The surface that the binder covered on the ribonuclease P protein component from Verrucomicrobiota combined two kinds of chemistry. Its strands presented mostly nonpolar side chains, while arginines and lysines, chiefly from the adjoining helices and loops, supplied positive charge. The binder, a 68-residue miniprotein, met this surface with two helices and the loop between them.

Target sequence: MAAQTPERLRFGRDTRLKQGRDFARVRQQGQRLVIGCLIANWRPLAAECGSRLGVVTSRKVGSAVARNRARRLLREAFRLHQHELAQPLELVLVARPSIAGKGFADVEQDFLTTLRKAKLLK

Starting binder sequence: DELDDLEFLGYIVMLAVEEGDPYALAYYKELREFIKTSDVPEEEKEKMKEQVRKVLKENGVKFPDFDQ

Backbone model:
Amino acid sequence: MAAQTPERLRFGRDTRLKQGRDFARVRQQGQRLVIGCLIANWRPLAAECGSRLGVVTSRKVGSAVARNRARRLLREAFRLHQHELAQPLELVLVARPSIAGKGFADVEQDFLTTLRKAKLLK
Amino acid sequence: DELDDLEFLGYIVMLAVEEGDPYALAYYKELREFIKTSDVPEEEKEKMKEQVRKVLKENGVKFPDFDQ
């Protein structure tokens, strides 16, 4: 089965991690790292899979507006750099309270540092 | 929905405890409050409490129990 086919895994899979069992699987079977404003938790997927991303916040990040902004920044960092991953991942990014007040460049830097230290880049 | 929120908060607490994140207690307090105020079925709340209790014990972390 070719990776990245136009038909992509025809199972109707969501590119987001949304279910509690998905998070439990990544926590139990994956690896984790804390860098700057985020915690990353991931497990690798087979080459024919597409990556899946979960972005998680808590009220300690701030208001609903602040939490929505944090999610957007992390999703944007992933979107811009997901093609640089050495292999598909199930990846969870947790926004730590220090993300409040950071601009995209700082969030992006923390994300890329995470990928480098975790040896997840091509 | 609120079951997803329970699972997100529980995940954050357990991950923070396992990594030694100094925010672990703050996340735990948020989870305690959520459990008290949410409409999630009691069996799901109890399952999450037990998972978190196990992780706290395994990591030597002493937070006030959920029921205190």

All structures and binding outcomes described here were computed, and none was measured. In the starting model, the binder's first helix lay against target residues including F23, R27, I39, N41 and V56, and its second helix reached target S58, R59, K60 and P97. Each step made one replacement in the parent, meaning the best design up to that point, and was judged against it.

The replacement L15->E, in the first helix, gave a poorer predicted binder. L15 had rested against target R32, I39 and N41, whereas the variant could not be placed on the target with confidence. Although glutamate can pair with arginine, the likely difficulty was the cost of withdrawing a carboxylate from water to seat it beside the nonpolar I39.

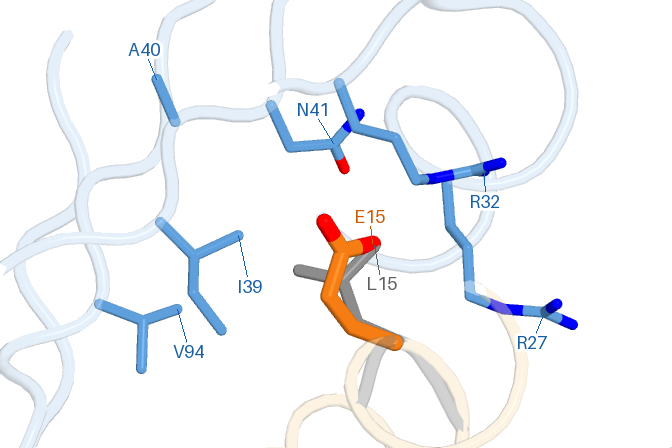
L15->E overlaid on the parent's pose, with the old side chain gray, the new one orange, and target residues including R32, I39 and N41 blue. Dashes in these pictures mark polar contacts in a single prediction; only those that persist from model to model count as bonds in the text.

In the second helix, E30->T was predicted to destabilize the complex. The glutamate had touched target S58 and R59, forming both a salt bridge with R59 and a hydrogen bond to its backbone. No reliable arrangement emerged with threonine, which is short and uncharged and probably could not reproduce these interactions.

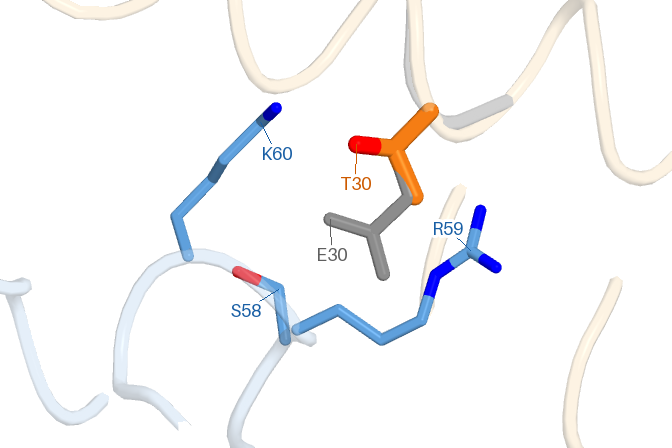
E30->T on the parent's pose, beside target S58, R59 and K60.

Y27->L, one turn earlier in that helix, was inferior by the score. The tyrosine had leaned on target S58, and the leucine variant's position on the target was uncertain. Leucine is hydrophobic and favors helices, but it may have lacked the reach or flat face of the aromatic ring.

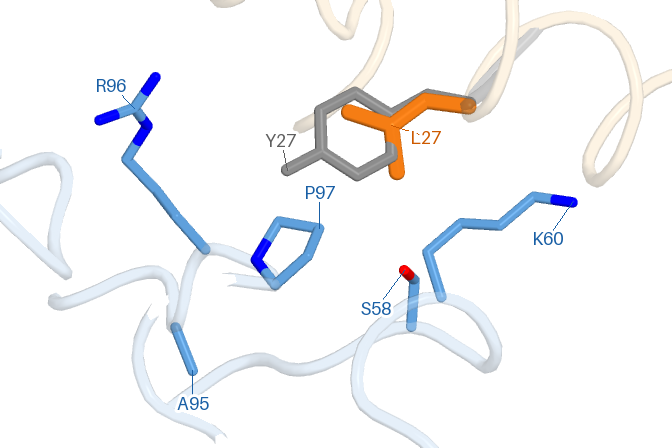
Y27->L on the parent's pose, near target S58, K60 and P97.

With Y11->I, the design was expected to be a weaker binder. From the first helix, Y11 had packed against target F23, R27, N41 and V92 while hydrogen bonding to N41. The variant yielded no dependable model of the complex, but a smaller, branched side chain with no polar group would presumably surrender the hydrogen bond and part of the packing.

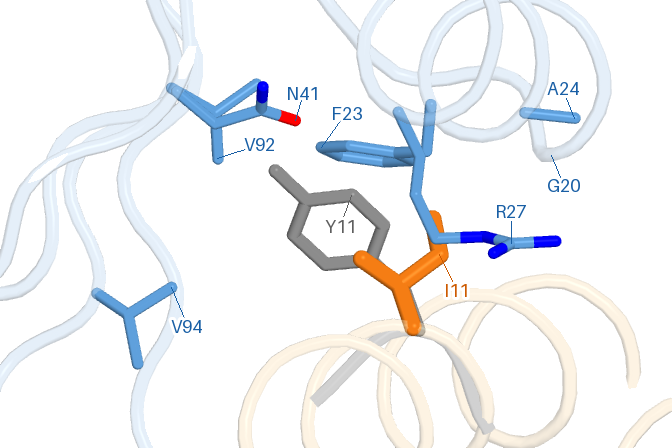
Y11->I on the parent's pose, among target F23, R27, N41 and V92.

The next step, E33->Y in the second helix, produced a poorer predicted binder. E33 had made no persistent contact with the target, and the tyrosine variant could not be positioned reliably. The contacts therefore did not explain the result.

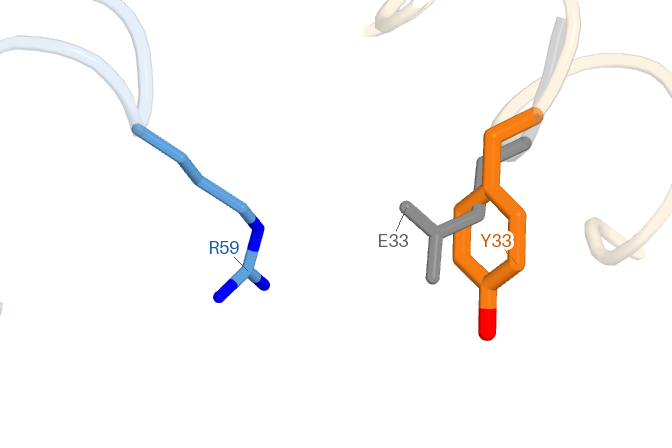
E33->Y, shown with target R59.

E30->A was inferior to the parent by the score. Alanine reduced the side chain to a methyl group, removing the carboxylate that had paired with target R59, and the binding geometry became uncertain. Because alanine suits helices well, this result suggested that threonine's modest helix propensity had not been the whole problem at this position.

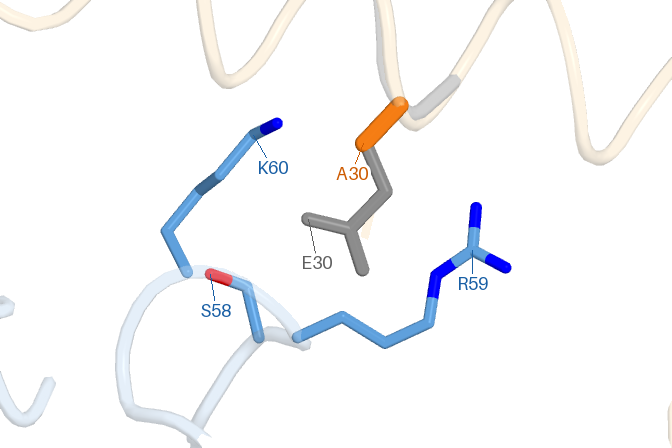
E30->A on the parent's pose, with target S58, R59 and K60.

The design carrying E30->Q was expected to be a weaker binder. Glutamine retains the length of glutamate and can form hydrogen bonds, yet this variant also lacked a trustworthy placement. Since the main difference between the two side chains is charge, the comparison pointed to attraction to target R59 as an important contribution in this parent.

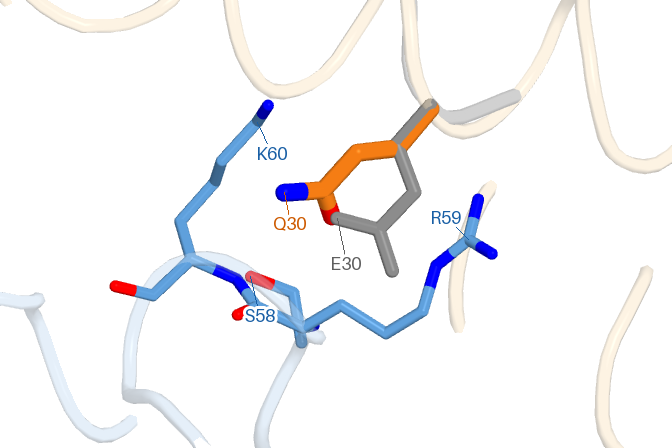
E30->Q on the parent's pose, next to target S58, R59 and K60.

E30->W was predicted to destabilize the complex. An indole ring can stack against arginine, but no convincing model showed it doing so with target R59. Small, polar and aromatic replacements had now all fallen below glutamate, and the simplest inference was that each missed its negative charge.

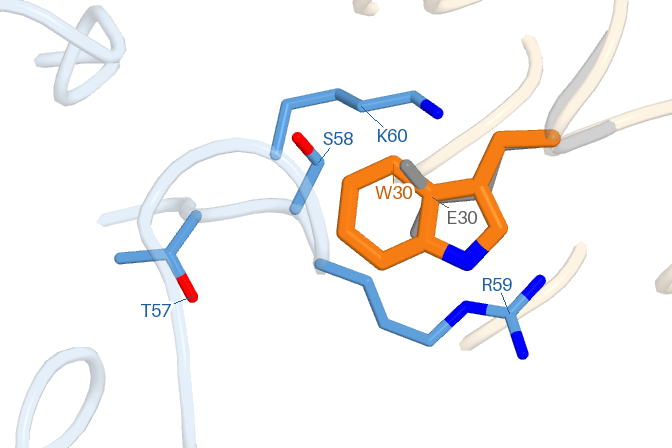
E30->W on the parent's pose, alongside target T57 through K60.

In the loop between the binder's helices, D21->W gave a poorer predicted binder. The aspartate had formed a salt bridge with target R96, which tryptophan cannot do. Without a well-defined complex for the variant, the loss of that pairing could not be separated from the difficulty of fitting a large ring into the loop.

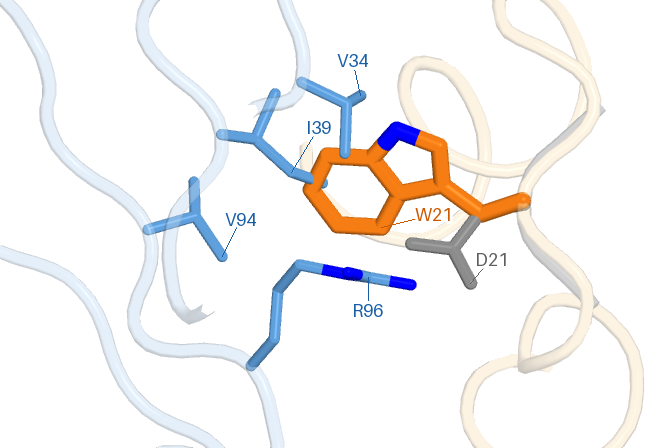
D21->W on the parent's pose, near target V34, I39, V94 and R96.

M14->Q, in the first helix, was inferior by the score. Methionine had lain against target R27, and how the glutamine variant would sit was unresolved. Arginine has a hydrocarbon stem beneath its charged tip, and a flexible nonpolar side chain may have covered it better than an amide of similar size.

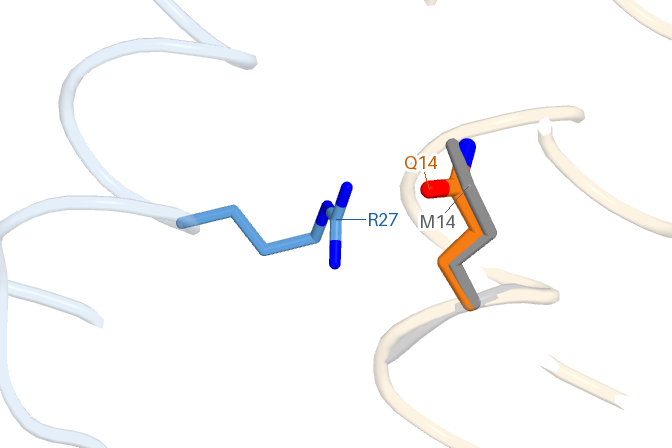
M14->Q on the parent's pose, beside target R27.

E33->D left predicted binding essentially unchanged. Neither acid kept a lasting contact with the target. Taken with the tyrosine result, this hinted that position 33 tolerated a shorter side chain if its charge was retained, perhaps through general attraction to the basic surface. The replacement was not kept.

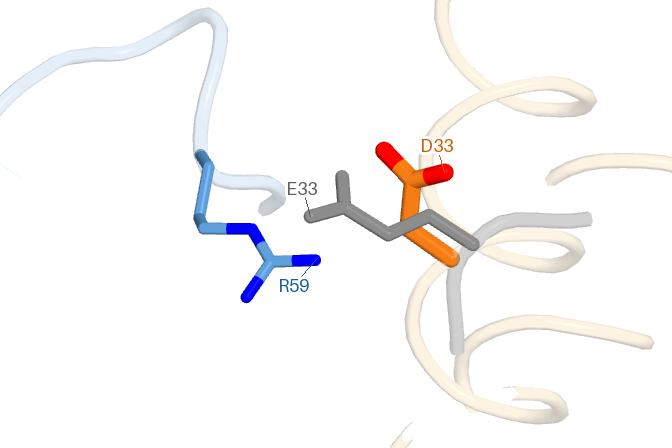
E33->D, shown with target R59.

Y27->S was expected to make a weaker binder. Serine removed the ring that had met target S58, and the variant found no well-supported position. Neither a small hydroxyl-bearing residue nor the aliphatic leucine had matched tyrosine, which suggested that size or aromatic shape mattered here.

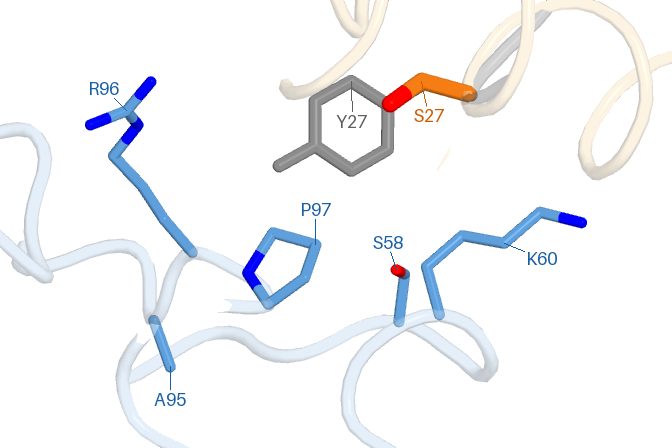
Y27->S on the parent's pose, near target S58, K60 and P97.

Y11->L gave a poorer predicted binder. The parent's contacts with target F23, R27, N41 and V92 could not be followed into the variant, whose placement was doubtful. Leucine lacks isoleucine's branch next to the backbone, so their shared shortfall more probably reflected the missing ring and hydroxyl. The starting design remained the parent.

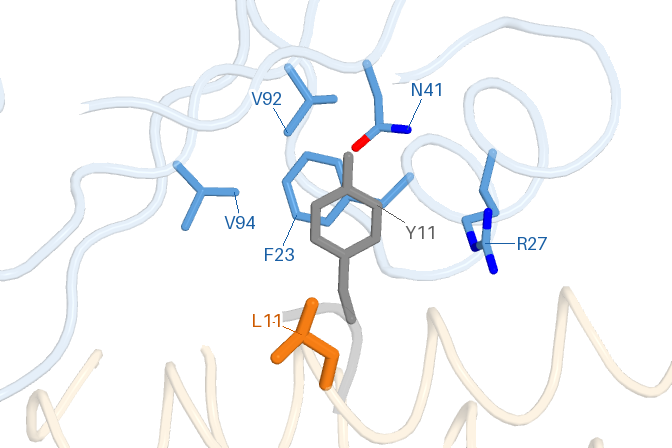
Y11->L among target F23, R27, N41, V92 and V94.

F8->K, in the first helix, was predicted to stabilize the complex greatly. Phenylalanine had packed against target F23, and lysine did the same, as its long chain of methylene groups allows. The unchanged contact did not account for so large a gain, particularly on an already basic target. One possibility was that the site suited a side chain with a nonpolar stem and a polar tip. This variant became the parent.

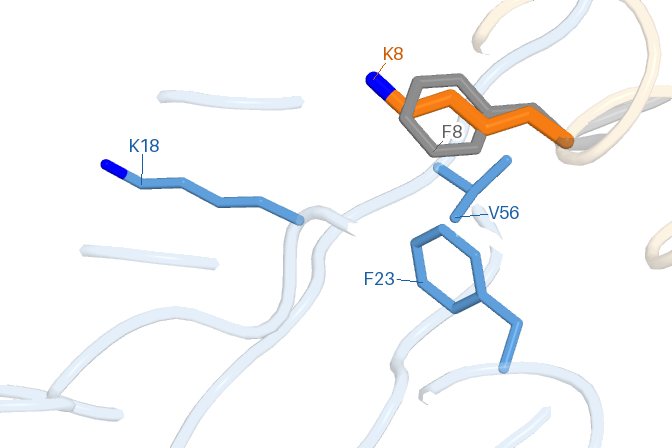
F8->K with target K18, F23 and V56.

Made in the parent carrying K8, Y11->F was inferior by the score. Phenylalanine preserved the packing against target F23, R27, N41 and V92 and added V94, but the hydrogen bond to N41 disappeared. Elsewhere, binder E18 stopped packing against target R32. The two aromatic residues differ only by a hydroxyl, so the comparison suggested that this group and its hydrogen bond were worth more than the added nonpolar contact.

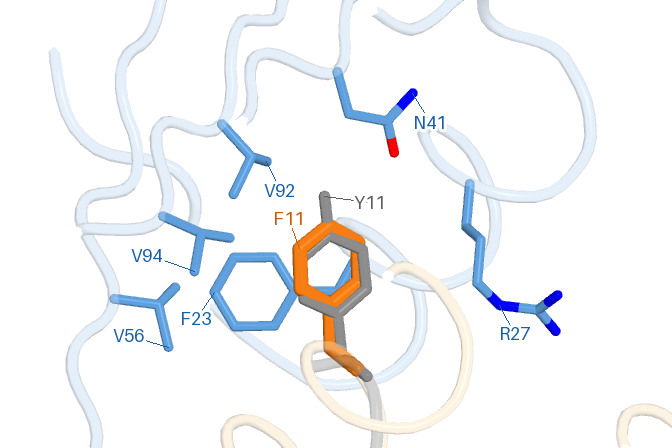
Y11->F amid target F23, R27, N41, V92 and V94.

At the neighboring position, I12->M gave an about equally good predicted binder. Isoleucine touched target V56 and V94 in this parent. Methionine kept both and extended to S58, while binder Y11 gained a contact with target V56. Either hydrophobic side chain apparently covered the valines adequately, and the additional contacts brought no clear benefit. The parent retained I12.

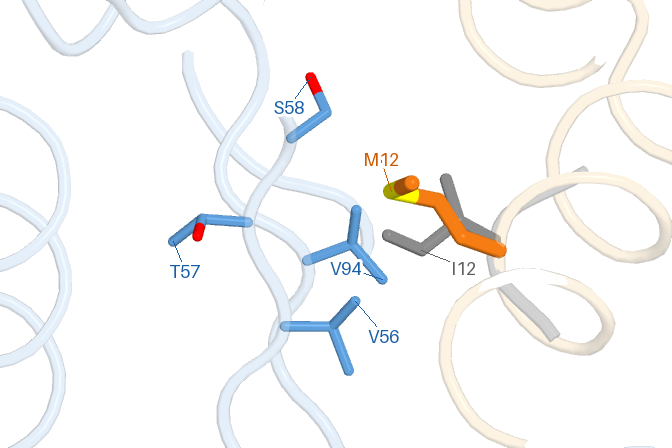
I12->M against target V56, T57, S58 and V94.

A26->E, in the second helix, was predicted to leave the stability of the complex about the same. Alanine had touched target K60, and glutamate maintained that contact while adding a salt bridge to it. Such a pair can contribute little when the attraction is offset by the cost of shedding water and ordering two flexible side chains, as may have happened here. A26 stayed in place.

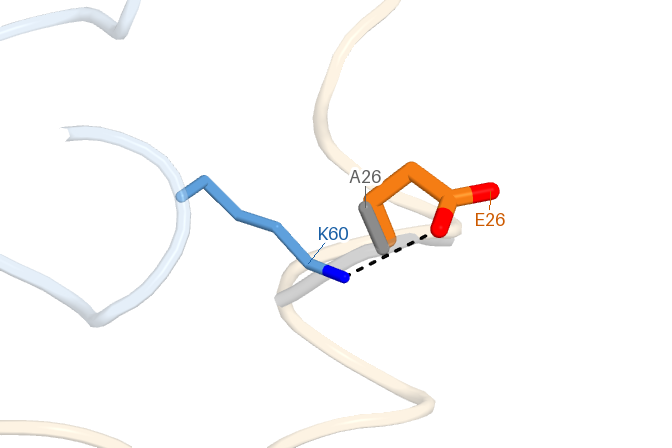
A26->E beside target K60.

With E19->V, near the end of the first helix, the design was expected to be a much stronger binder. Glutamate had contacted target R32 and V34 and formed a salt bridge with R32. Valine gave up that bridge but nestled against R32, L33, V34 and I39. Binder D21 also gained contact with target I39, while binder E7 lost its hydrogen bond to the backbone of target G20. A compact hydrophobic group probably suited this largely nonpolar patch better than a carboxylate, especially as binder E18 could still pair with R32. The replacement was carried forward.

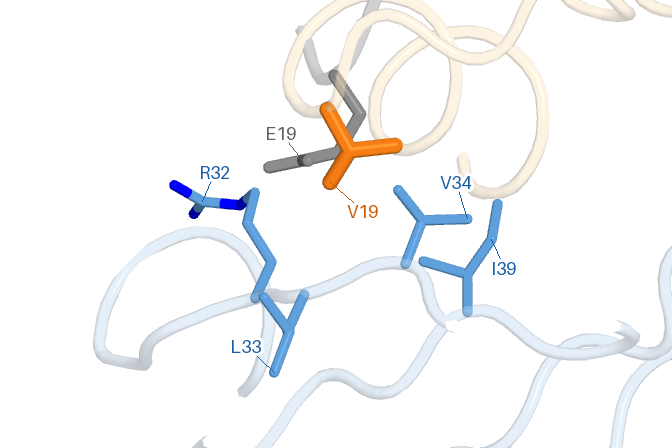
E19->V with target R32, L33, V34 and I39.

The best design of the series carried F8->K/E19->V. It was a far better predicted binder than the starting design, and its interface was modelled with confidence.

Final binder sequence: DELDDLEKLGYIVMLAVEVGDPYALAYYKELREFIKTSDVPEEEKEKMKEQVRKVLKENGVKFPDFDQ

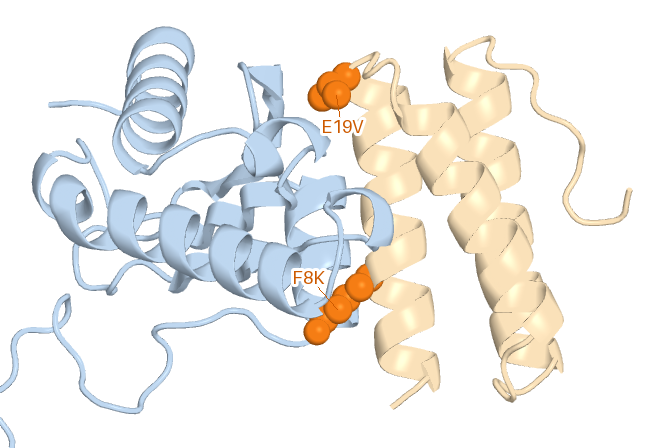
The whole final complex, with the target pale blue, the binder pale orange, and the side chains from F8->K/E19->V as orange spheres.

Taken together, the predictions favored a first helix that laid nonpolar side chains on the target's strands. Binder position 11 called for tyrosine, with its ring against target F23, R27 and V92 and its hydroxyl available to N41. Around it, the preferred binder residues were isoleucine or methionine at 12, methionine at 14, leucine at 15 and valine at 19. At position 8, lysine was much preferred to phenylalanine. In the final model it both touched target F23 and hydrogen bonded to the backbone of target K18, a possible reason for that preference.

Around this core, the favored design placed acids opposite arginines: binder E18, which was never varied, faced target R27 and R32, binder D21 faced R96, and binder E30 faced R59. In the final model E30 retained its packing and backbone hydrogen bond with R59, although not the salt bridge. Tyrosine was preferred at binder position 27, where it met target S58 and K60, and either acid served at position 33.

The predictions argued against placing carboxylates at binder positions 15 and 19, beside the nonpolar patch around target I39. They also disfavored trimming the tyrosines at 11 and 27, or exchanging the acids at 21, 30 and 33 for the neutral residues tried. An added salt bridge to target K60 made little difference, so even on this basic target, the predicted value of a negative charge depended on where it sat.